# Shaping a nanobody against a copper-binding protein

The target was a copper-binding protein from Sulfitobacter sabulilitoris.

Target sequence: MMVLRATTALGSRKTGACPMLMITRRSAVLAPLAAVFVPTPARSALRHEVVIRNMAFQPASLSIRPGDSVTWVNRGLSRHTVTGTQGRWNTGVLPPGSAATVTFTELGTHAYFCSIHPSMKGRIIVN

Starting nanobody, numbered sequentially rather than by an antibody scheme: DVQLVESGGGLVQPGGSLRLSCAASESIAGIDNLAWYRQGPGEQRELVAVISSGGLTDYADSVKGRFTISRDNAKNMVYLLMSNLRPEDTAVYYCNREGGSPWGQGTQVTVSS

Modelled complex:
Amino acid sequence: MMVLRATTALGSRKTGACPMLMITRRSAVLAPLAAVFVPTPARSALRHEVVIRNMAFQPASLSIRPGDSVTWVNRGLSRHTVTGTQGRWNTGVLPPGSAATVTFTELGTHAYFCSIHPSMKGRIIVN
Amino acid sequence: DVQLVESGGGLVQPGGSLRLSCAASESIAGIDNLAWYRQGPGEQRELVAVISSGGLTDYADSVKGRFTISRDNAKNMVYLLMSNLRPEDTAVYYCNREGGSPWGQGTQVTVSS
């Protein structure tokens, strides 16, 4: 269905775009100034999916950014858990068809396993 | 608890086939998920195949396409047909209901070349 695009968004038609603030020709200092004062665009946290099927976490290794979340969806026939190896987090038992979501904010590797089937292993890499 | 006794293991060459049998002491018709597990040397026991009371099946990626689980409720048997066997399939194989205890003795499968 066609509705108005976010014409109320920044950079819409009437008042000109916000990028106009950076029109400078001070070539000797532009590189440092641009590097220092160019704001990083705000990033919405992403949701990622790991499917539990074939007695495995798919993908077994997933890289995400701080603040992102991961949803495990059990599409197999067996019950599973997603249990942090260091014991700091645990989804509890996920029956077939169920799902659980965990948000990760701490940088590093968060290894996990299924406590019912300990040979099923995975990790979330937050960088 | 239902007692489950595994048999049919043996020594086989790579690429070969074996059929494992699991005999139940009682009717399995009312038991939902029945499964085969395996444990290789120095490894944790892993689930390799599951069959529901309705006949739906699920397999570990490492065996999918090569192993077939089946159940015969009339004979109180669960089977694992293993084809195209590889050395990494070498393990003791166990049959159990999912979440069940205790474990049987298992049956040794050795794939050597």

The structures and outcomes here are all computed: a predicted interface, not an experiment, decided how each variant ranked.

## 1. L56I/D58M

The first variant changed two binder residues in CDR2, Leu56 to isoleucine and Asp58 to methionine. Neither had known contacts, since the model could not reliably place the starting nanobody. The variant ranked lower, leaving the start as the baseline. Its placement was also uncertain, so no contacts explained the drop.

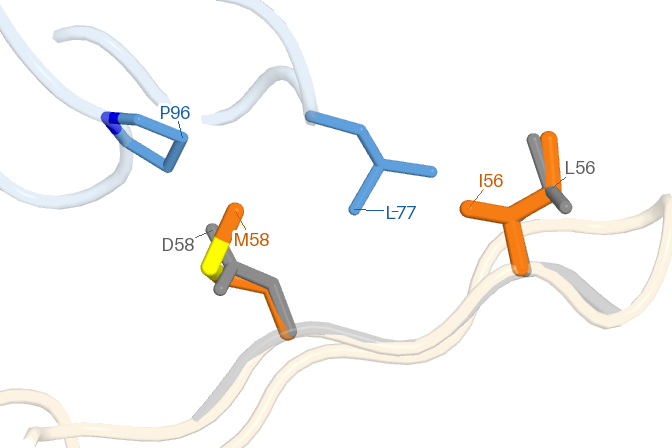
L56I/D58M near target Leu77 and Pro96, with old side chains in gray, new ones in orange and target residues in blue. Throughout, dashed lines are the polar contacts of just the one model drawn; the text goes by what most predictions agree on, which may be fewer bonds.

## 2. L56A

Binder Leu56, still without a defined partner, was trimmed to alanine. This design was more likely to bind, by the model, and became the baseline. The nanobody now took a definite position, with Ala56 against target Leu77. A methyl group probably fitted where the longer leucine had crowded the interface.

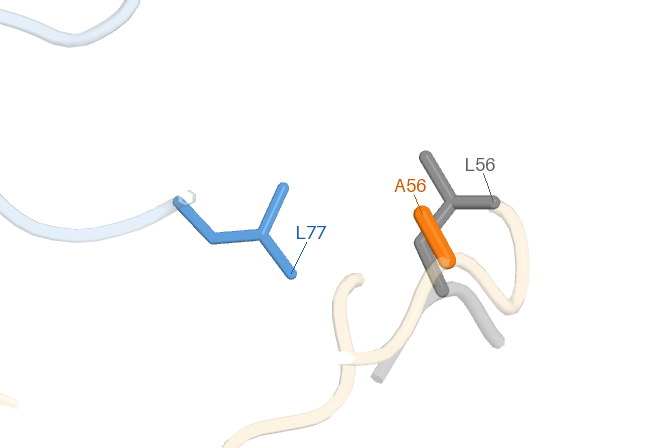
L56A beside target Leu77.

## 3. A56Y/Y59F

In CDR2, Ala56, which rested on target Leu77, became tyrosine, while Tyr59, which grazed target Asn54 and Met55, became phenylalanine. The pair ranked far lower and was dropped. The model no longer settled on an arrangement. A large ring at 56 may have collided with Leu77, although this variant did not separate the two mutations.

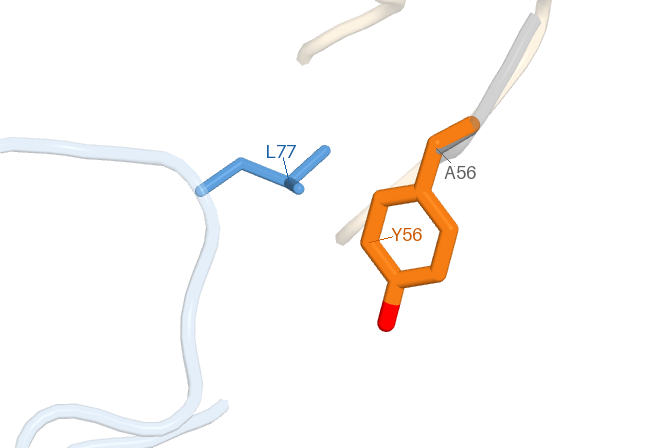
A56Y beside target Leu77.

## 4. N33I

Binder Asn33, in CDR1, hydrogen-bonded to the backbone of target Leu77. Replacing it with isoleucine made binding far less likely, by the model, so asparagine stayed. No dependable complex emerged. Isoleucine is similar in size, but its side chain cannot form hydrogen bonds, which suggested that this polar link helped anchor the nanobody.

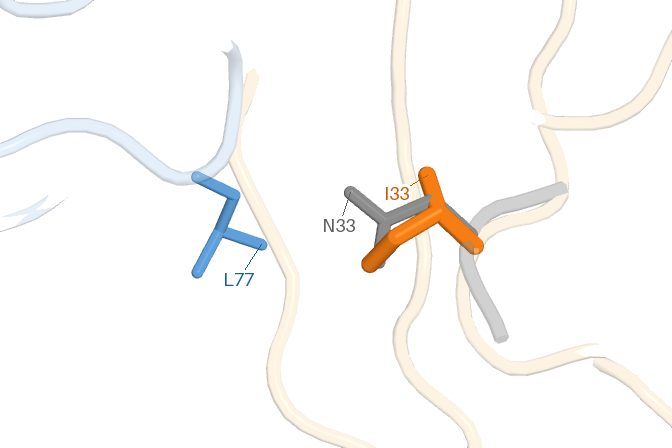
N33I next to target Leu77.

## 5. E98Q

Glu98 in CDR3 lay against target Ser78 and hydrogen-bonded to it. Changing it to glutamine preserved the shape and removed the charge. The variant ranked far lower and was discarded. With its placement unresolved, the reason could only be inferred: the site seemed to need a carboxylate, for its charge or its two hydrogen-bond-accepting oxygens.

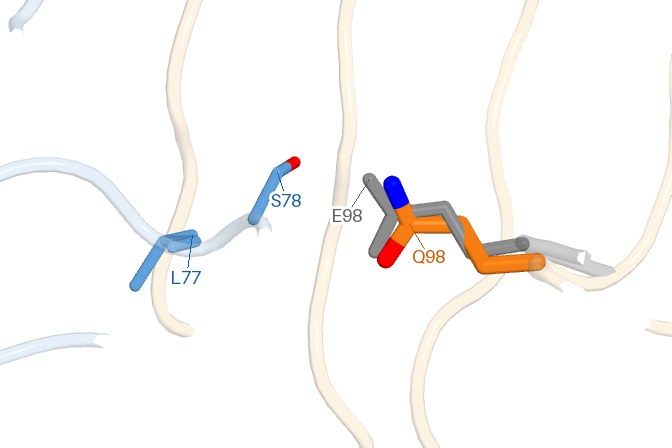
E98Q with target Leu77 and Ser78.

## 6. A56G/G100R

Binder Ala56 lost the methyl group that met target Leu77, and Gly100, a CDR3 residue with no consistent partner, became arginine. Together they ranked lower, and the baseline held. The model could not position this variant with confidence. Lost packing at 56, added bulk and charge at 100, or both could have been responsible.

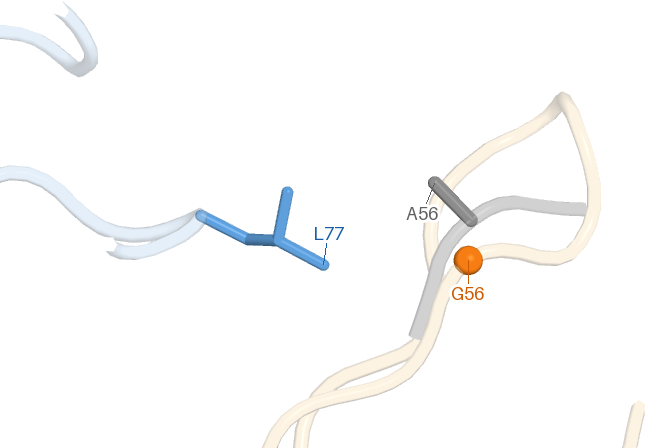
A56G beside target Leu77.

## 7. G99Y

Gly99 in CDR3, which made no lasting contact with the target, became tyrosine. The variant ranked higher, and G99Y joined L56A in the baseline. Tyr99 hydrogen-bonded to the backbone of target Arg79 and packed against Arg79 and Ile116. The gain probably came from reaching unused surface with a side chain that offered both a broad ring and a polar tip.

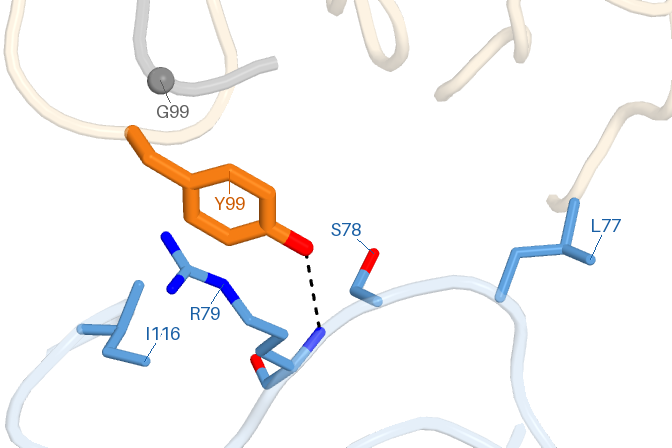
G99Y among target Leu77, Ser78, Arg79 and Ile116.

## 8. S52N/D58E

Two CDR2 residues grew: Ser52, which had no regular target contact, became asparagine, and Asp58, which lay on target Met55 and Leu77, became glutamate. By the model, the result was far more likely to bind, and both mutations were kept.

Asn52 only brushed target Leu77. Glu58 hydrogen-bonded to the backbones of target Asn54 and Leu77 and packed against Asn54, Met55, Gly76 and Leu77. Its extra methylene plausibly helped it bridge two target loops, though neither mutation was tested alone.

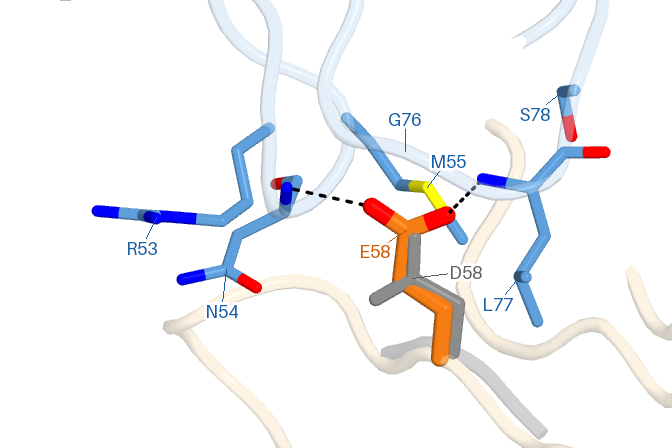
D58E with target Asn54, Met55, Gly76, Leu77 and their neighbours.

## 9. G100R

Binder Gly100, still without a steady partner, was changed to arginine on its own. This ranked lower and was not retained. Arg100 found no partner either, but its neighbours shifted. Binder Glu98 traded its hydrogen bond and packing with target Ser78 for a salt bridge to Arg79. Binder Tyr99 gained packing on target Ile116 but lost its bond to the Arg79 backbone. The salt bridge apparently did not repay the disturbance to CDR3.

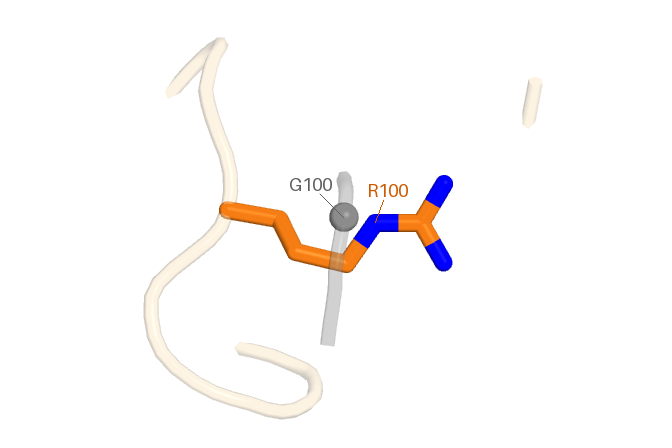
G100R, with no target residue close enough to be drawn.

## 10. Y59F

Binder Tyr59, in light contact with target Asn54 and Met55, lost its hydroxyl. The ranking was essentially unchanged, and the baseline kept tyrosine. Phe59 skimmed the same residues, while binder Ala56 lost its packing on target Leu77. The hydroxyl seemed to contribute little, which also cast suspicion on A56Y in variant 3.

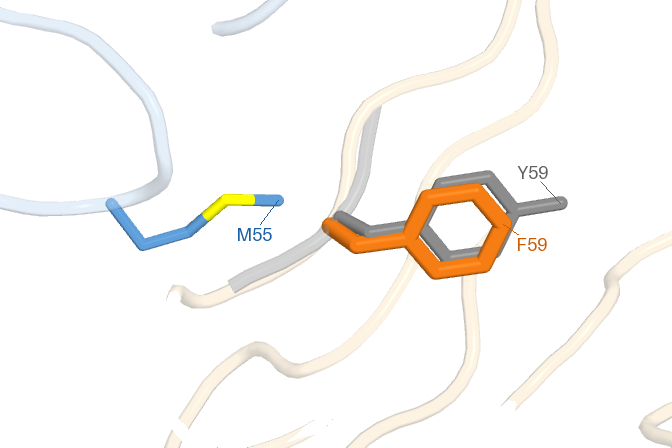
Y59F near target Met55.

## 11. Y59F/S101G

The same mutation of binder Tyr59, at the edge of target Asn54 and Met55, was paired with glycine in place of Ser101, a CDR3 residue with no stable target contact. This combination ranked higher and became the baseline.

Neither position gained a contact. However, binder Glu98 added a hydrogen bond to target His117 while giving up packing on Ser78, and binder Tyr99 picked up its intermittent packing on target Ile116. Since Y59F alone had been neutral, S101G probably helped, by itself or with Phe59, perhaps by letting CDR3 bend into a better fit.

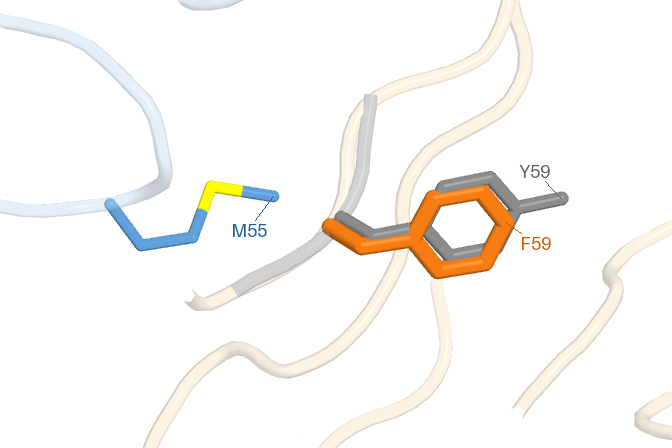
The Y59F mutation of this pair, near target Met55.

## 12. N33T/F59L

Threonine replaced binder Asn33, the partner of the target Leu77 backbone, and leucine replaced binder Phe59, which grazed target Asn54 and Met55. The model judged binding far less likely, and neither was kept.

Leu59 made the same faint contacts, but Thr33 no longer held the target. Binder Ala56 came off Leu77, and binder Glu98 lost its hydrogen bonds to target Ser78 and His117, instead packing on Ser78 and bonding to the Arg79 backbone. Threonine may have been too short to stand in for asparagine, although F59L could have shared the blame.

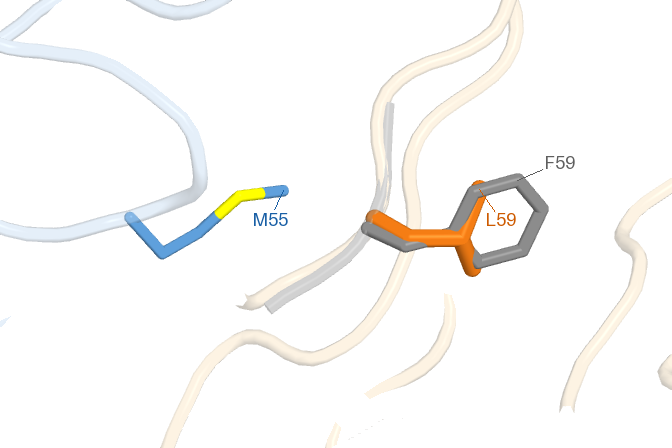
F59L near target Met55.

## 13. N33R/E98L

Binder Asn33, bonded to the target Leu77 backbone, became arginine, and binder Glu98, bonded to target Ser78 and His117, became leucine. The variant ranked far lower and was set aside. It had no reliable docked position. Arginine was probably too long for one site and leucine could not accept hydrogen bonds at the other, but their separate costs were unknown.

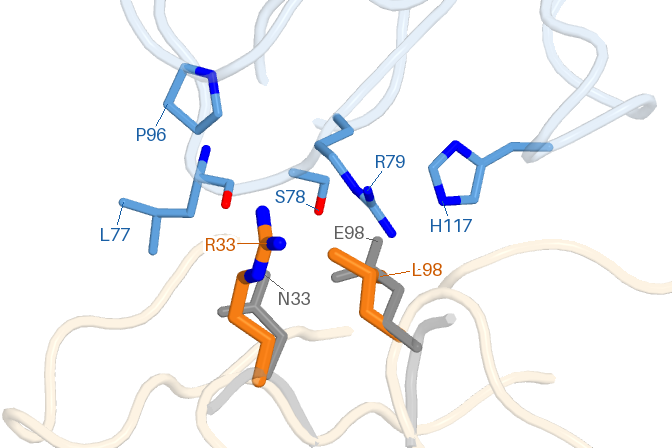
N33R/E98L with target Leu77, Ser78, Arg79, Pro96 and His117.

## 14. F59W

Binder Phe59, on the fringe of target Asn54 and Met55, was enlarged to tryptophan. Binding became less likely, by the model, so phenylalanine remained. Trp59 touched the target no more firmly. Meanwhile, binder Glu58 lost its packing on Met55, and framework Gln44 lost both its packing on target Ser119 and its hydrogen bond to Lys121. The larger ring may have tilted the nanobody enough to loosen distant contacts.

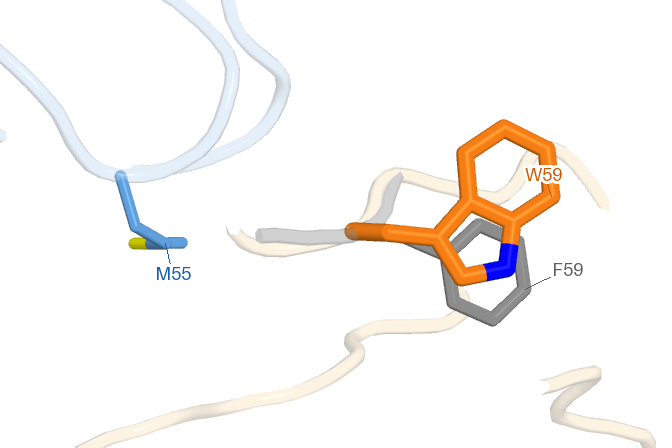
F59W near target Met55.

## 15. V50Q

Val50 in CDR2, nestled against target Met55 and Leu77, was swapped for glutamine. The design ranked far lower, and valine stayed. The model lost confidence in the complex, plausibly because a longer, polar side chain had been pushed against two hydrophobic ones that offered its amide little to bond with.

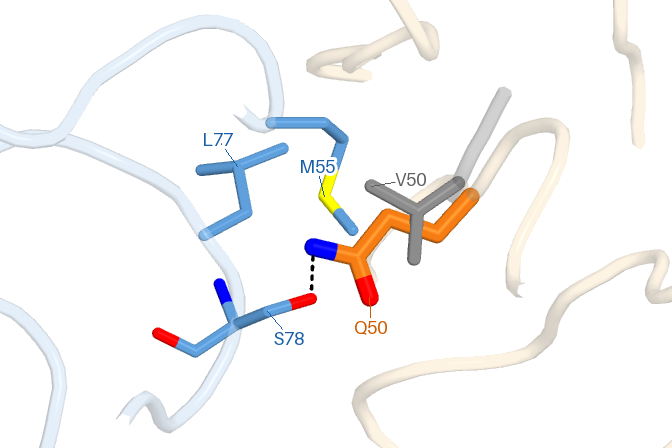
V50Q with target Met55, Leu77 and Ser78.

## 16. E98I/Y99G

In CDR3, isoleucine replaced Glu98, which bonded to target Ser78 and His117, and glycine replaced Tyr99, which covered target Arg79 and Ile116. This variant was far less likely to bind, by the model, and was dropped. No clear binding arrangement remained, probably because the loop had lost both of its contacting side chains at once.

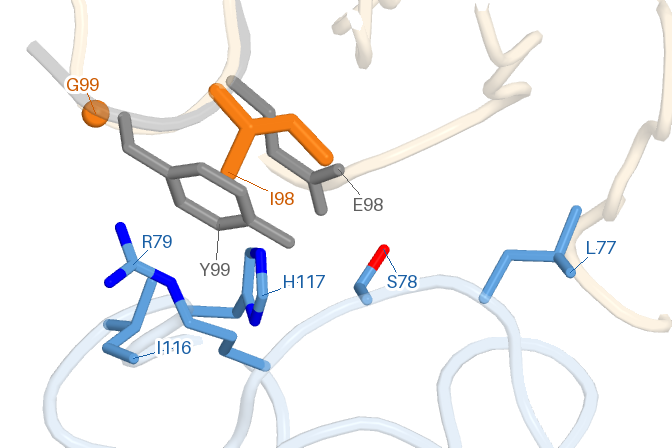
E98I/Y99G with target Leu77, Ser78, Arg79, Ile116 and His117.

## 17. T57L/Y99S

Thr57 in CDR2, which just reached target Leu77, became leucine. Binder Tyr99, which bonded to the target Arg79 backbone and lay on Arg79 and Ile116, became serine. The pair ranked lower, leaving the baseline in place. Leu57 remained peripheral and Ser99 made no steady contact, though binder Gln44 gained packing on target Pro118. The likeliest cost was the missing ring, since serine offered a hydroxyl without tyrosine's reach, but T57L was not tested separately.

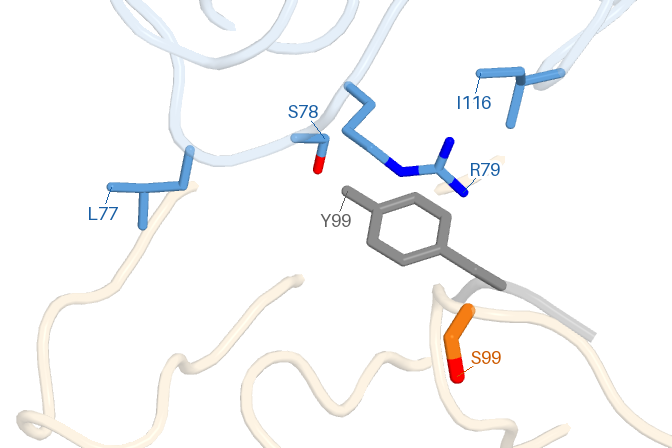
Y99S with target Leu77, Ser78, Arg79 and Ile116.

## 18. N33I/E58V

Binder Asn33 became isoleucine and binder Glu58 became valine. Both had hydrogen-bonded to the target Leu77 backbone, and Glu58 had also engaged Asn54, Met55 and Gly76. The variant ranked far lower and was not kept. The model could not place it reliably. N33I alone had done similar damage earlier, so any added cost of E58V was unclear.

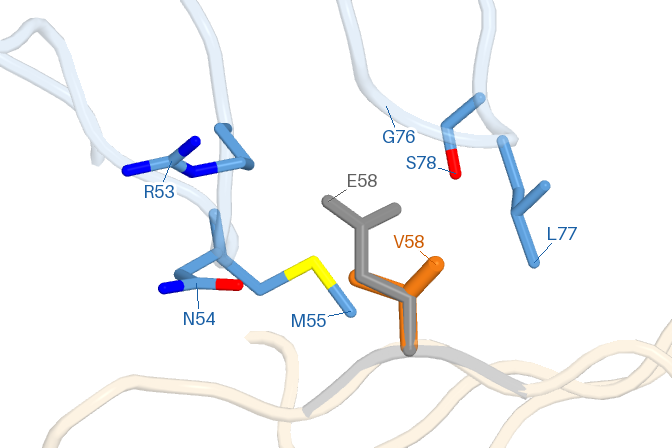
E58V with target Asn54, Met55, Gly76, Leu77 and their neighbours.

## The final design

The best design was variant 11, carrying S52N/L56A/D58E/Y59F/G99Y/S101G. It ranked far higher than the start and had a confidently predicted interface.

Final sequence: DVQLVESGGGLVQPGGSLRLSCAASESIAGIDNLAWYRQGPGEQRELVAVINSGGATEFADSVKGRFTISRDNAKNMVYLLMSNLRPEDTAVYYCNREYGGPWGQGTQVTVSS

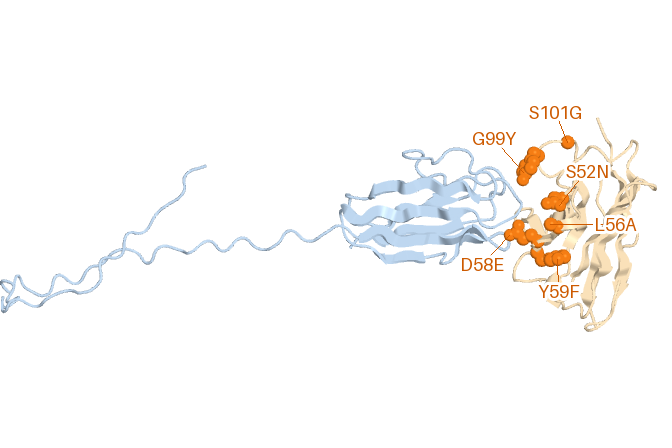
The whole final complex, with the target in pale blue, the binder in pale orange and side chains that differ from the start as orange spheres.

## What this target wants from a binder

The predictions favored compact hydrophobic groups around target Met55 and Leu77. Binder Val50 met both, Ala56 met Leu77, and framework Leu47 and Ala60 covered Met55.

Around that patch, they favored polar side chains of suitable length and charge: binder Asn33 for the target Leu77 backbone, Glu58 for the Asn54 and Leu77 backbones, and Glu98 for Ser78 and His117. An aromatic Tyr99 extended the binder over target Arg79 and Ile116, with flexible glycines favored at 100 and, alongside Phe59, at 101. Two framework residues, never mutated, added hydrogen bonds: Gln44 to target Lys121, and Asp61 to target Asn54 and Gln58.

The predictions argued against replacing binder Asn33 or Glu98, even conservatively, and against glutamine at 50, tryptophan at 59 or arginine at 100. Bulk at 56 and small residues at 99 also looked unfavorable, though part of that evidence came from paired mutations.